Interviewer: A phenylalanine in a target loop stands out at this largely helical site. It belongs to a stress-response A/B barrel domain-containing protein from Dissophora globulifera, and the binder is an antibody Fv.

The target sequence is: MTIAHVVLLKVKPSVSEEKAQEILKALADLREKLPKGVMQSVHLGTNFADHNQGFTHSFTMTFKTKEDLEFYNVSEVHQDVAKNLVFPNIDDVLAVDYNVVDYSYPLI

The starting antibody is: VH: EVQLQQSGAELVKAGASVKLSCPASGLSLRYGELHWVKQRPEQGLEWIGRILPREGKIKFDPKFQGKATITADTSSNTAYLQLSSLTSEDTAVYYCARLAFFQRHYWGQGTTLTVSS VL: DIQMTQSSSSFSVSLGDRVTITCKATEDVGYFFAWYQQKPGSAPRLLISGGKRLQTGVPSRFSGSGSGKDYTLSITSLQTEDVATYYCQQLILSSVTFGGGTKLEIK

Structure prediction before any mutation:
């Protein structure tokens, strides 16, 4: 059962967009640094929504299982990025984890 | 439901060794950190160490190096704490815990170890 | 090594009091900071994680504040069930340190 891990970042106003993109790149690179098959996909970018509550950037990762998500979370490569790049440069973070449900309807 | 159901109380003679167990249900120990915490009677919480079973990595607080051994058997989904050369200072409650930074925390009920002379 | 210091080992309190418990870290612990409650004979219970995030099922009279090296747990209108020992904790890179604890006692 596919797991979606959605994270919103409130990057500090003092942090440049170039630095923010460096942080997002480091998060994306985790897919290749983890054992094969742990992280299925990663998507990320700058938030351009008007009603954003101050959240500036986001990423979405998918995993096959809750266990793969747990492994990702405690892995040293992830904890290093979180400690050294993410948390020093943000004012807040919000995470959403859910089991993906597909409600596709056929065209008639 | 997630449970860390620790083994029952132990009464062990000074100088002996003991192996405490932490069977898990509702989660797989392979995919997360498992920590051990000591609490002497009417004292604070002392971190002993943790294991990352999938990566095979173990870290200890320096004061427990040589005293404690931490292992996990992923096939039985059970973590273990072994304590050697027991003294009265080892008399305590020992907790196993899932202390994953980005996920929910779980604590075992604790195992009371009493070391007799 | 990160040390966590709770300046008071105990407080004498009355029901309905506002209680403030402090914790100082030797380094910036940021979002890797937590507060626990422990009652006699029970395992610790997580109250606040991620610096300020109140855990599910924890009464709203509990709140966390602070940043960097200095953190505060506040209890408004103390209830009987809040009489316990409170610990701060850091968890950076899978290394854990607890504060010495602050015990609340009824006057």
């Amino acid at each position: 059962m596919t797991i979606a891990h959605v994270v919103l970042l409130k990057v500090k106003p003092s942090v440049s967009e170039e630095k923010a993109q460096e942080i997002l790149k480091a998060l994306a690179d985790l897919r290749e640094k983890l054992p094969k098959g742990v992280m299925q996909s990663v998507h990320l970018g700058t938030n351009f929504a008007d009603h954003n509550q101050g959240f500036t950037h986001s990423f979405t990762m998918t995993f096959k299982t809750k266990e793969d998500l747990e492994f990702y979370n405690v892995s040293e490569v992830h904890q290093d990025v979180a400690k050294n790049l993410v948390f020093p440069n943000i004012d807040d973070v919000l995470a959403v984890d859910y089991n993906v449900v597909d409600y596709s309807y056929p065209l008639i | 439901e997630v449970q860390l159901q620790q083994s029952g109380a132990e009464l062990v003679k000074a100088g002996a060794s003991v192996k405490l167990s932490c069977p898990a249900s509702g989660l797989s120990l392979r995919y997360g950190e498992l920590h051990w915490v000591k609490q002497r009677p009417e004292q604070g919480l002392e971190w002993i160490g943790r294991i990352l079973p999938r990566e095979g990595k173990i870290k200890f607080d320096p004061k427990f190096q040589g005293k404690a051994t931490i292992t996990a058997d992923t096939s039985s989904n059970t973590a273990y704490l072994q304590l050697s050369s027991l003294t009265s200072e080892d008399t305590a409650v020992y907790y196993c815990a899932r202390l994953a930074f980005f996920q929910r925390h779980y604590w075992g009920q604790g195992t009371t170890l009493t070391v007799s002379s | 090594d990160i040390q966590m210091t709770q300046s008071s080992s105990s407080f004498s309190v009355s029901l309905g009091d506002r209680v403030t418990i402090t914790c100082k870290a030797t380094e910036d612990v940021g979002y890797f900071f937590a507060w626990y409650q422990q009652k006699p004979g029970s395992a610790p219970r997580l109250l606040i994680s991620g610096g300020k995030r109140l855990q599910t099922g924890v009464p709203s009279r509990f709140s966390g504040s602070g940043s960097g090296k200095d953190y505060t747990l506040s209890i408004t209108s103390l209830q009987t069930e809040d009489v316990a020992t409170y610990y701060c904790q850091q968890l950076i890179l899978s290394s854990v340190t607890f504060g010495g604890g602050t015990k609340l006692e009824i006057k």

Where do they meet?

Designer: That phenylalanine, F87, lies against heavy F101 and F102 and light Y31 and F32. Other antibody residues reach the helical stretch from E67 to K83. Numbering is sequential along each chain, and residues without a heavy or light label are the target's. All structures and binding effects here are model predictions, not experimental findings.

Interviewer: What happens with light F32K and light I92L?

Designer: The design ranks far worse. In the parent sequence, light F32 in CDR-L1 rests against K83 and F87, and light I92 in CDR-L3 against K83. The variant cannot be placed reliably, so its contacts are unknown. Replacing a ring with a positive charge near K83 may be the trouble, though the mutations aren't separated.

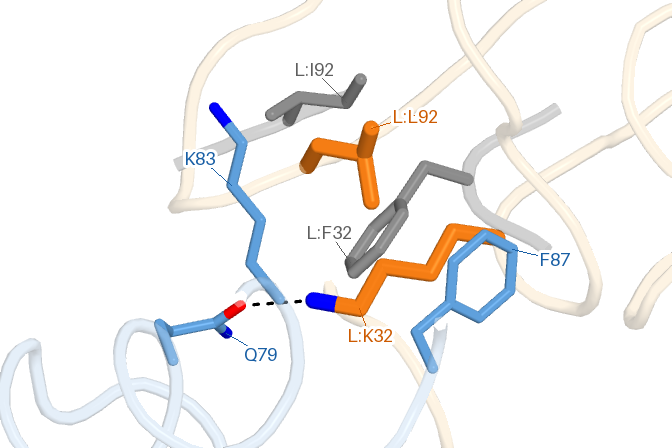
Light F32K and I92L near target Q79, K83 and F87, with old side chains gray, new ones orange and the target blue. Dashes in these pictures mark polar contacts in a single prediction; the text follows the consensus of the predictions, so the two can differ.

Interviewer: And heavy E33L, heavy F101I and light F32W?

Designer: Predicted affinity rises, and this becomes the parent sequence. Heavy L33 in CDR-H1 gives up a hydrogen bond to Q79 but keeps V74, a natural partner for leucine. Heavy I101 in CDR-H3 leaves F87, and its backbone bonds to N73. The larger ring of light W32 adds A82 to K83 and F87. Any of the three could contribute.

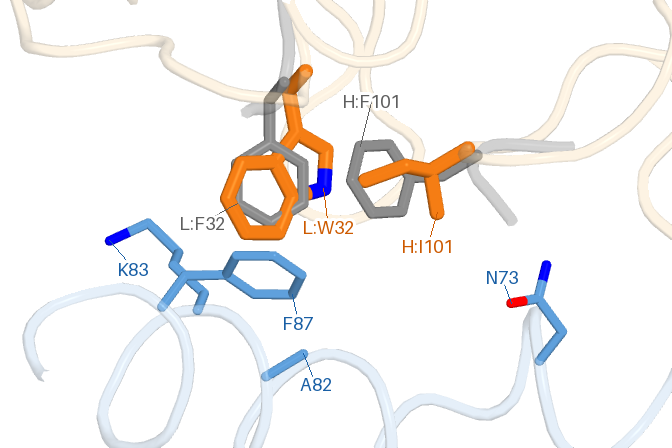
Light F32W and heavy F101I with target N73, A82, K83 and F87.

Interviewer: What about heavy R54L, heavy E55M and light I92Q?

Designer: That ranks worse. Both heavy positions, in CDR-H2, still touch F71, but leucine cannot keep the salt bridge from heavy R54 to D68. Light Q92 swaps nonpolar contact with K83 for a hydrogen bond. The lost charge pair is a plausible cost.

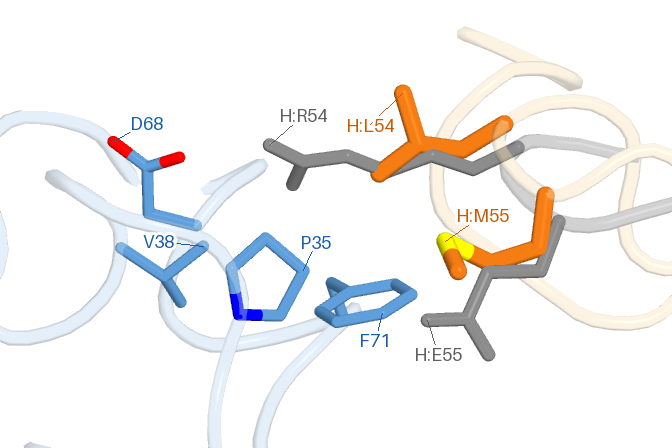
Heavy R54L and E55M with target P35, V38, D68 and F71.

Interviewer: How do heavy R54N and heavy F102Y fare?

Designer: Predicted affinity is far lower, and no dependable binding arrangement emerges. Asparagine lacks the charge that paired with D68, while tyrosine adds a hydroxyl to the CDR-H3 ring that met F87. Either could be responsible.

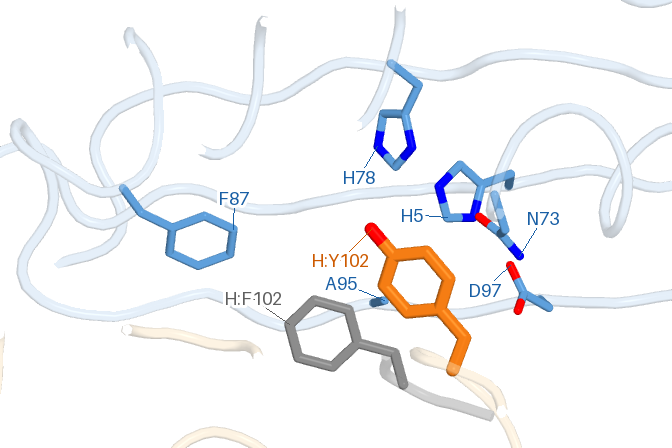
Heavy F102Y amid target residues including N73, H78, F87 and D97.

Interviewer: The next step is heavy K57S, heavy Q103A and light S94G.

Designer: Predicted affinity falls. Heavy K57 loses its salt bridge to E76, heavy Q103 its faint contacts with E70, N73 and V74, and light S94 its hydrogen bonds to Q79. None of the smaller replacements holds onto the target. Heavy K59 takes over at E76, apparently without making up the difference.

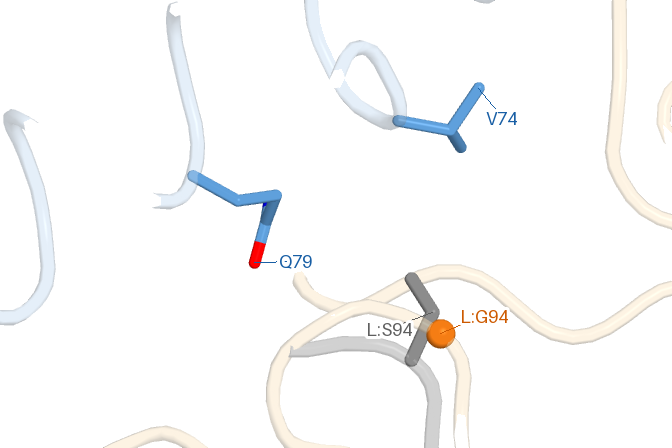
Light S94G with target V74 and Q79.

Interviewer: What do heavy R98G and light L93K do?

Designer: The ranking is essentially unchanged, and the parent sequence stays. Heavy R98 in CDR-H3 loses a salt bridge to E70, and light K93 only grazes D80, whereas leucine lay against Q79 and K83. Meanwhile heavy F102 gains N73, H78 and Q79, which may offset those losses.

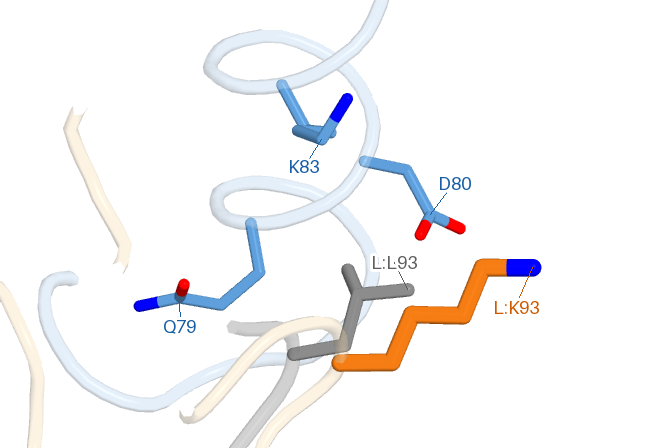
Light L93K with target Q79, D80 and K83.

Interviewer: Take heavy R54V, heavy Q103L and light S94W.

Designer: Together they rank worse. Heavy L103 settles against E70, and light W94 trades its hydrogen bonds to Q79 for one to the V74 backbone, while leaning on both residues. But heavy V54 keeps only F71, so the added contacts may not repay the missing D68 salt bridge.

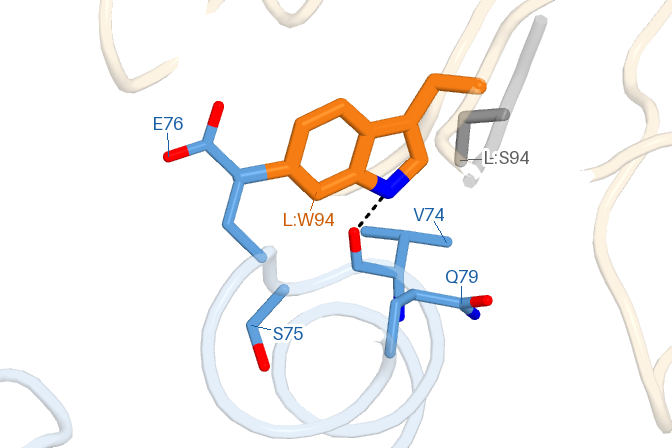
Light S94W with target V74, S75, E76 and Q79.

Interviewer: And heavy I101D, heavy F102N and light L93I?

Designer: Predicted affinity falls sharply. Light I93 retains Q79 and K83, but heavy D101 loses the backbone bond to N73, and heavy N102 leaves F87, merely brushing N73 and D97. Making two hydrophobic CDR-H3 residues polar is the likelier cause.

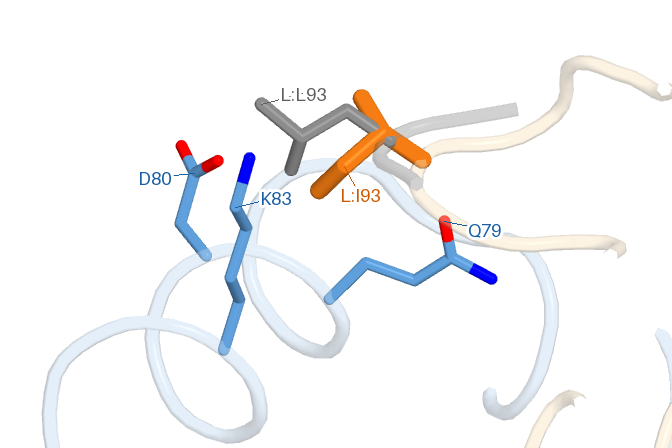
Light L93I with target Q79, D80 and K83.

Interviewer: What comes of heavy L52S, heavy K57M and heavy F102V?

Designer: They rank far worse, with no trustworthy model of the complex. In the parent sequence, heavy L52 in CDR-H2 covers F71 and V74, heavy K57 pairs with E76, and heavy F102 meets F87. Shrinking two hydrophobic side chains and removing a charge probably weakens several footholds at once.

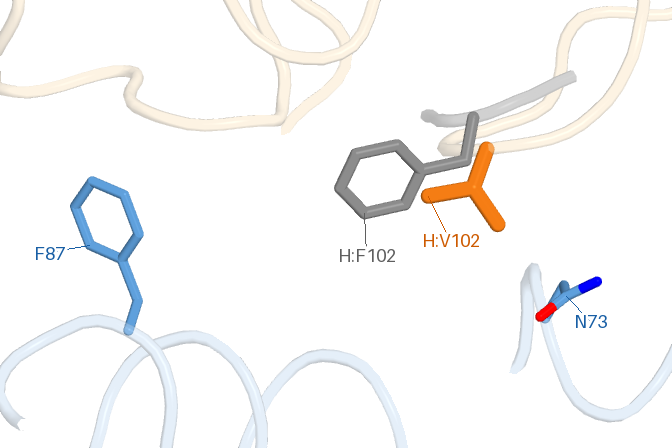
Heavy F102V with target N73 and F87.

Interviewer: What does heavy Y31K do alone?

Designer: Predicted affinity is lower. This CDR-H1 position keeps its E67 contact and its backbone bond to F71, and even gains a salt bridge to D68. However, the tyrosine ring's contact with F71 is gone. That suggests covering F71 is worth more here than another charge pair.

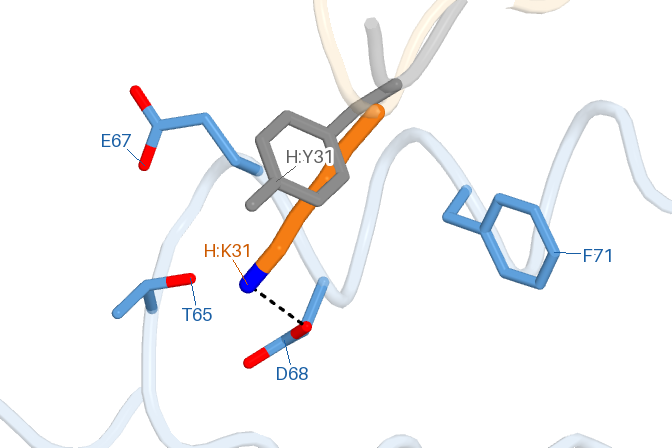
Heavy Y31K with target T65, E67, D68 and F71.

Interviewer: How about heavy L52F, heavy I101D and light L93I?

Designer: The result ranks far worse, and its placement is too uncertain to read contacts. Phenylalanine adds bulk where leucine met F71 and V74, aspartate adds charge near N73, and isoleucine changes the branching beside Q79 and K83. The latter two also featured in an earlier large drop, so heavy L52F can't be singled out.

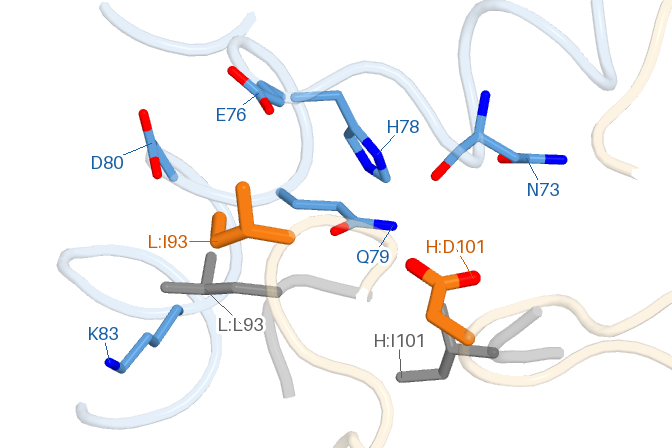
Light L93I and heavy I101D with target residues including N73, Q79 and K83.

Interviewer: And light G30Q?

Designer: Predicted affinity holds about level, so the mutation isn't kept. Neither glycine nor glutamine makes lasting contact with the target from this CDR-L1 position, which fits the lack of effect.

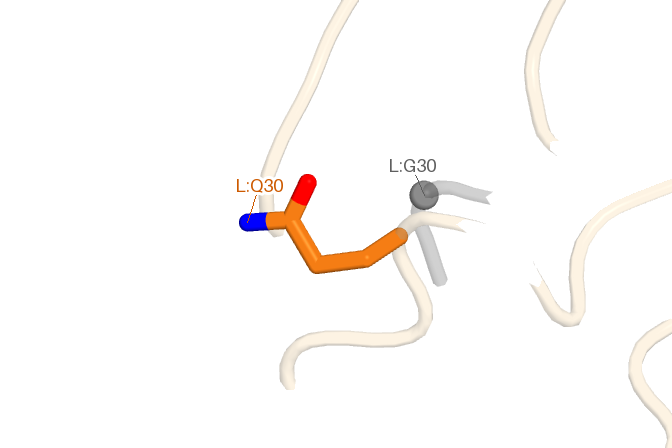
Light G30Q, with no target residue close enough to be drawn.

Interviewer: Next come heavy R54Y, heavy R98N and light W32Y.

Designer: Predicted affinity falls. Heavy Y54 keeps F71 and reaches P35 but gives up the D68 salt bridge, and heavy N98 loses the one to E70. Light Y32 keeps K83 and F87 without reaching A82. The cost could be spread across all three.

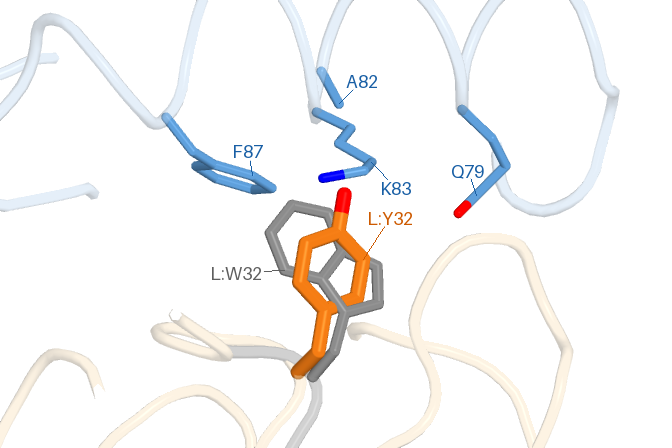
Light W32Y with target Q79, A82, K83 and F87.

Interviewer: What about light S94N?

Designer: It ranks better and joins the parent sequence. Serine in this CDR-L3 position hydrogen-bonded to Q79. Asparagine rests against Q79 and bonds to the V74 backbone, while light W32 gains a bond to Q79. The longer amide seems to span the two residues well. Tryptophan made that V74 bond too, but came with other mutations that may have masked any benefit.

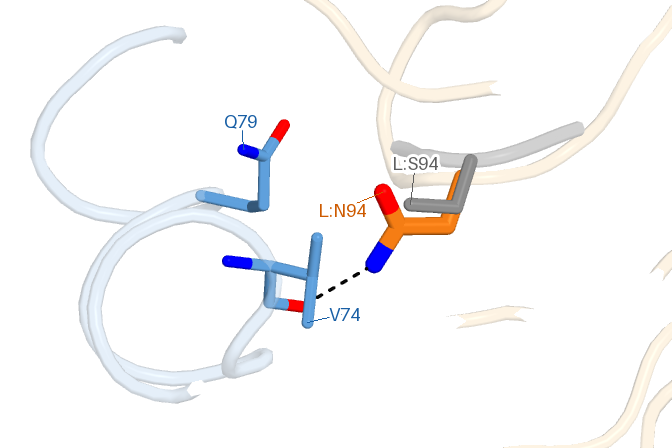
Light S94N with target V74 and Q79.

Interviewer: And light W32R?

Designer: Predicted affinity is far lower. Arginine keeps the hydrogen bond to Q79 but loses A82, K83 and F87, and heavy F102 also parts from F87. As a lone mutation, it is good evidence that this patch favors an aromatic ring over a positive charge, consistent with the earlier lysine result.

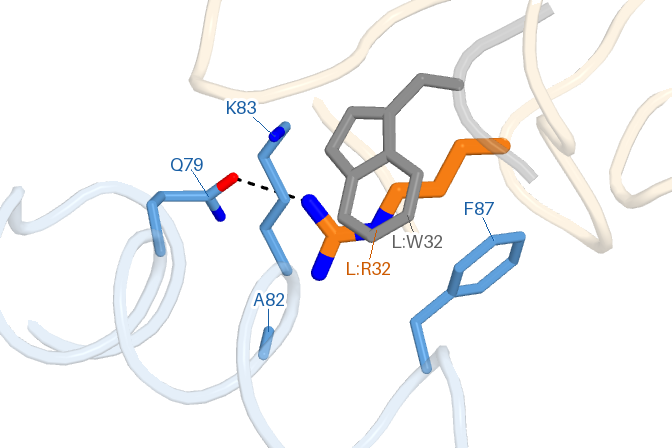
Light W32R with target Q79, A82, K83 and F87.

Interviewer: What follows from heavy R50I and heavy F102S?

Designer: The pair ranks worse. Heavy R50 in CDR-H2 only skimmed E76, whereas heavy F102 lay against F87, and neither replacement keeps a stable contact. Losing the ring probably matters more, although heavy F102 hasn't been changed alone.

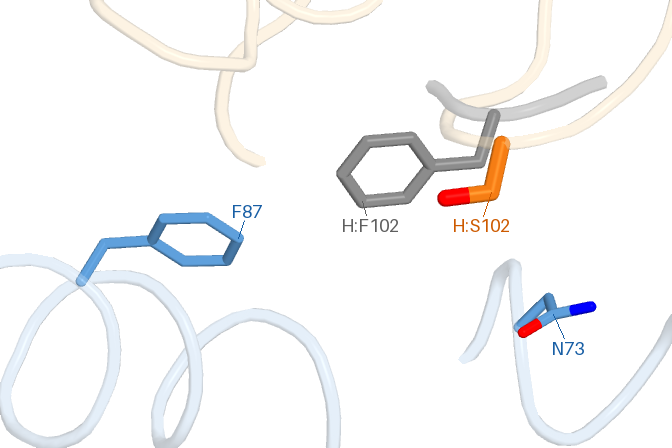
Heavy F102S with target N73 and F87.

Interviewer: How do heavy L52F and heavy A100F turn out?

Designer: Predicted affinity falls steeply. Heavy F52 still meets F71 and V74, and heavy F100 in CDR-H3 presses against N73 and V74, which alanine hardly reached. Yet the backbone bonds from heavy Y31 to F71 and heavy I101 to N73 disappear. Two extra rings around V74 may crowd the loops out of position.

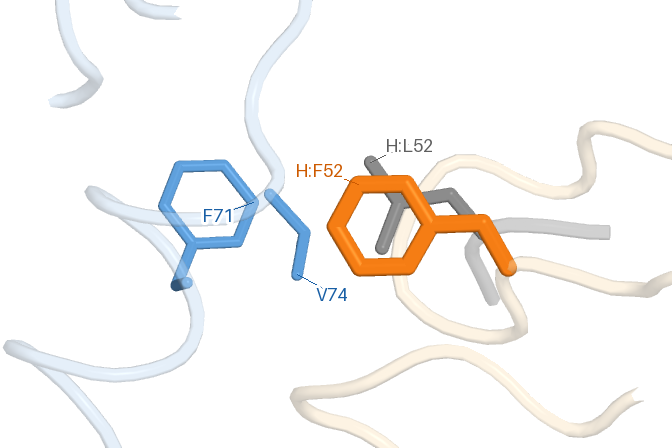
Heavy L52F with target F71 and V74.

Interviewer: And heavy S28N with heavy R50Y?

Designer: Predicted affinity is higher, and both mutations are kept. Heavy N28 in CDR-H1 just reaches E67, where serine made no regular contact, and heavy Y50 skims E76 much as arginine did. Light W32 loses its bond to Q79. These contacts don't explain the gain.

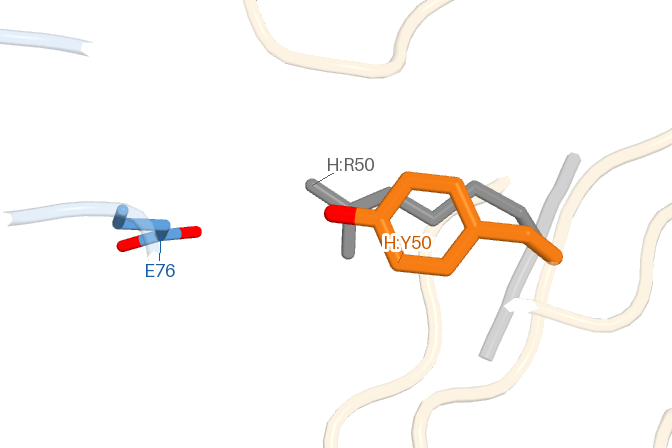
Heavy R50Y with target E76.

Interviewer: Which design comes out best overall?

Designer: That one. It carries heavy S28N, E33L, R50Y and F101I with light F32W and S94N. It ranks far better than the start, and its interface is predicted with confidence.

Its sequence is: VH: EVQLQQSGAELVKAGASVKLSCPASGLNLRYGLLHWVKQRPEQGLEWIGYILPREGKIKFDPKFQGKATITADTSSNTAYLQLSSLTSEDTAVYYCARLAIFQRHYWGQGTTLTVSS VL: DIQMTQSSSSFSVSLGDRVTITCKATEDVGYWFAWYQQKPGSAPRLLISGGKRLQTGVPSRFSGSGSGKDYTLSITSLQTEDVATYYCQQLILNSVTFGGGTKLEIK

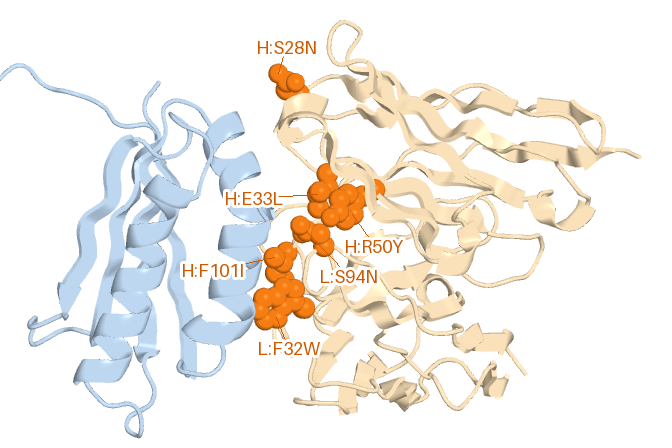
The whole final complex, with the target pale blue, the binder pale orange and side chains that differ from the start as orange spheres.

Interviewer: What does this target want from a binder?

Designer: The predictions favor aromatic cover for its phenylalanines: light W32 across A82, K83 and F87, heavy F102 and light Y31 on F87, and heavy Y31 on F71. Around V74 they favor moderate hydrophobic side chains, as in heavy L33 and L52, with the small amide of light N94 bonding to its backbone.

They also favor positive charges at heavy R54 and K57, facing D68 and E76, while heavy R98 at E70 looks more negotiable. That evidence comes from combined mutations, as does the case against shrinking heavy F102, putting an acid at heavy I101 or crowding V74 with extra rings. The clearest thing to avoid is trading the ring of light W32 or heavy Y31 for a positive charge, since each swap lowers predicted affinity on its own.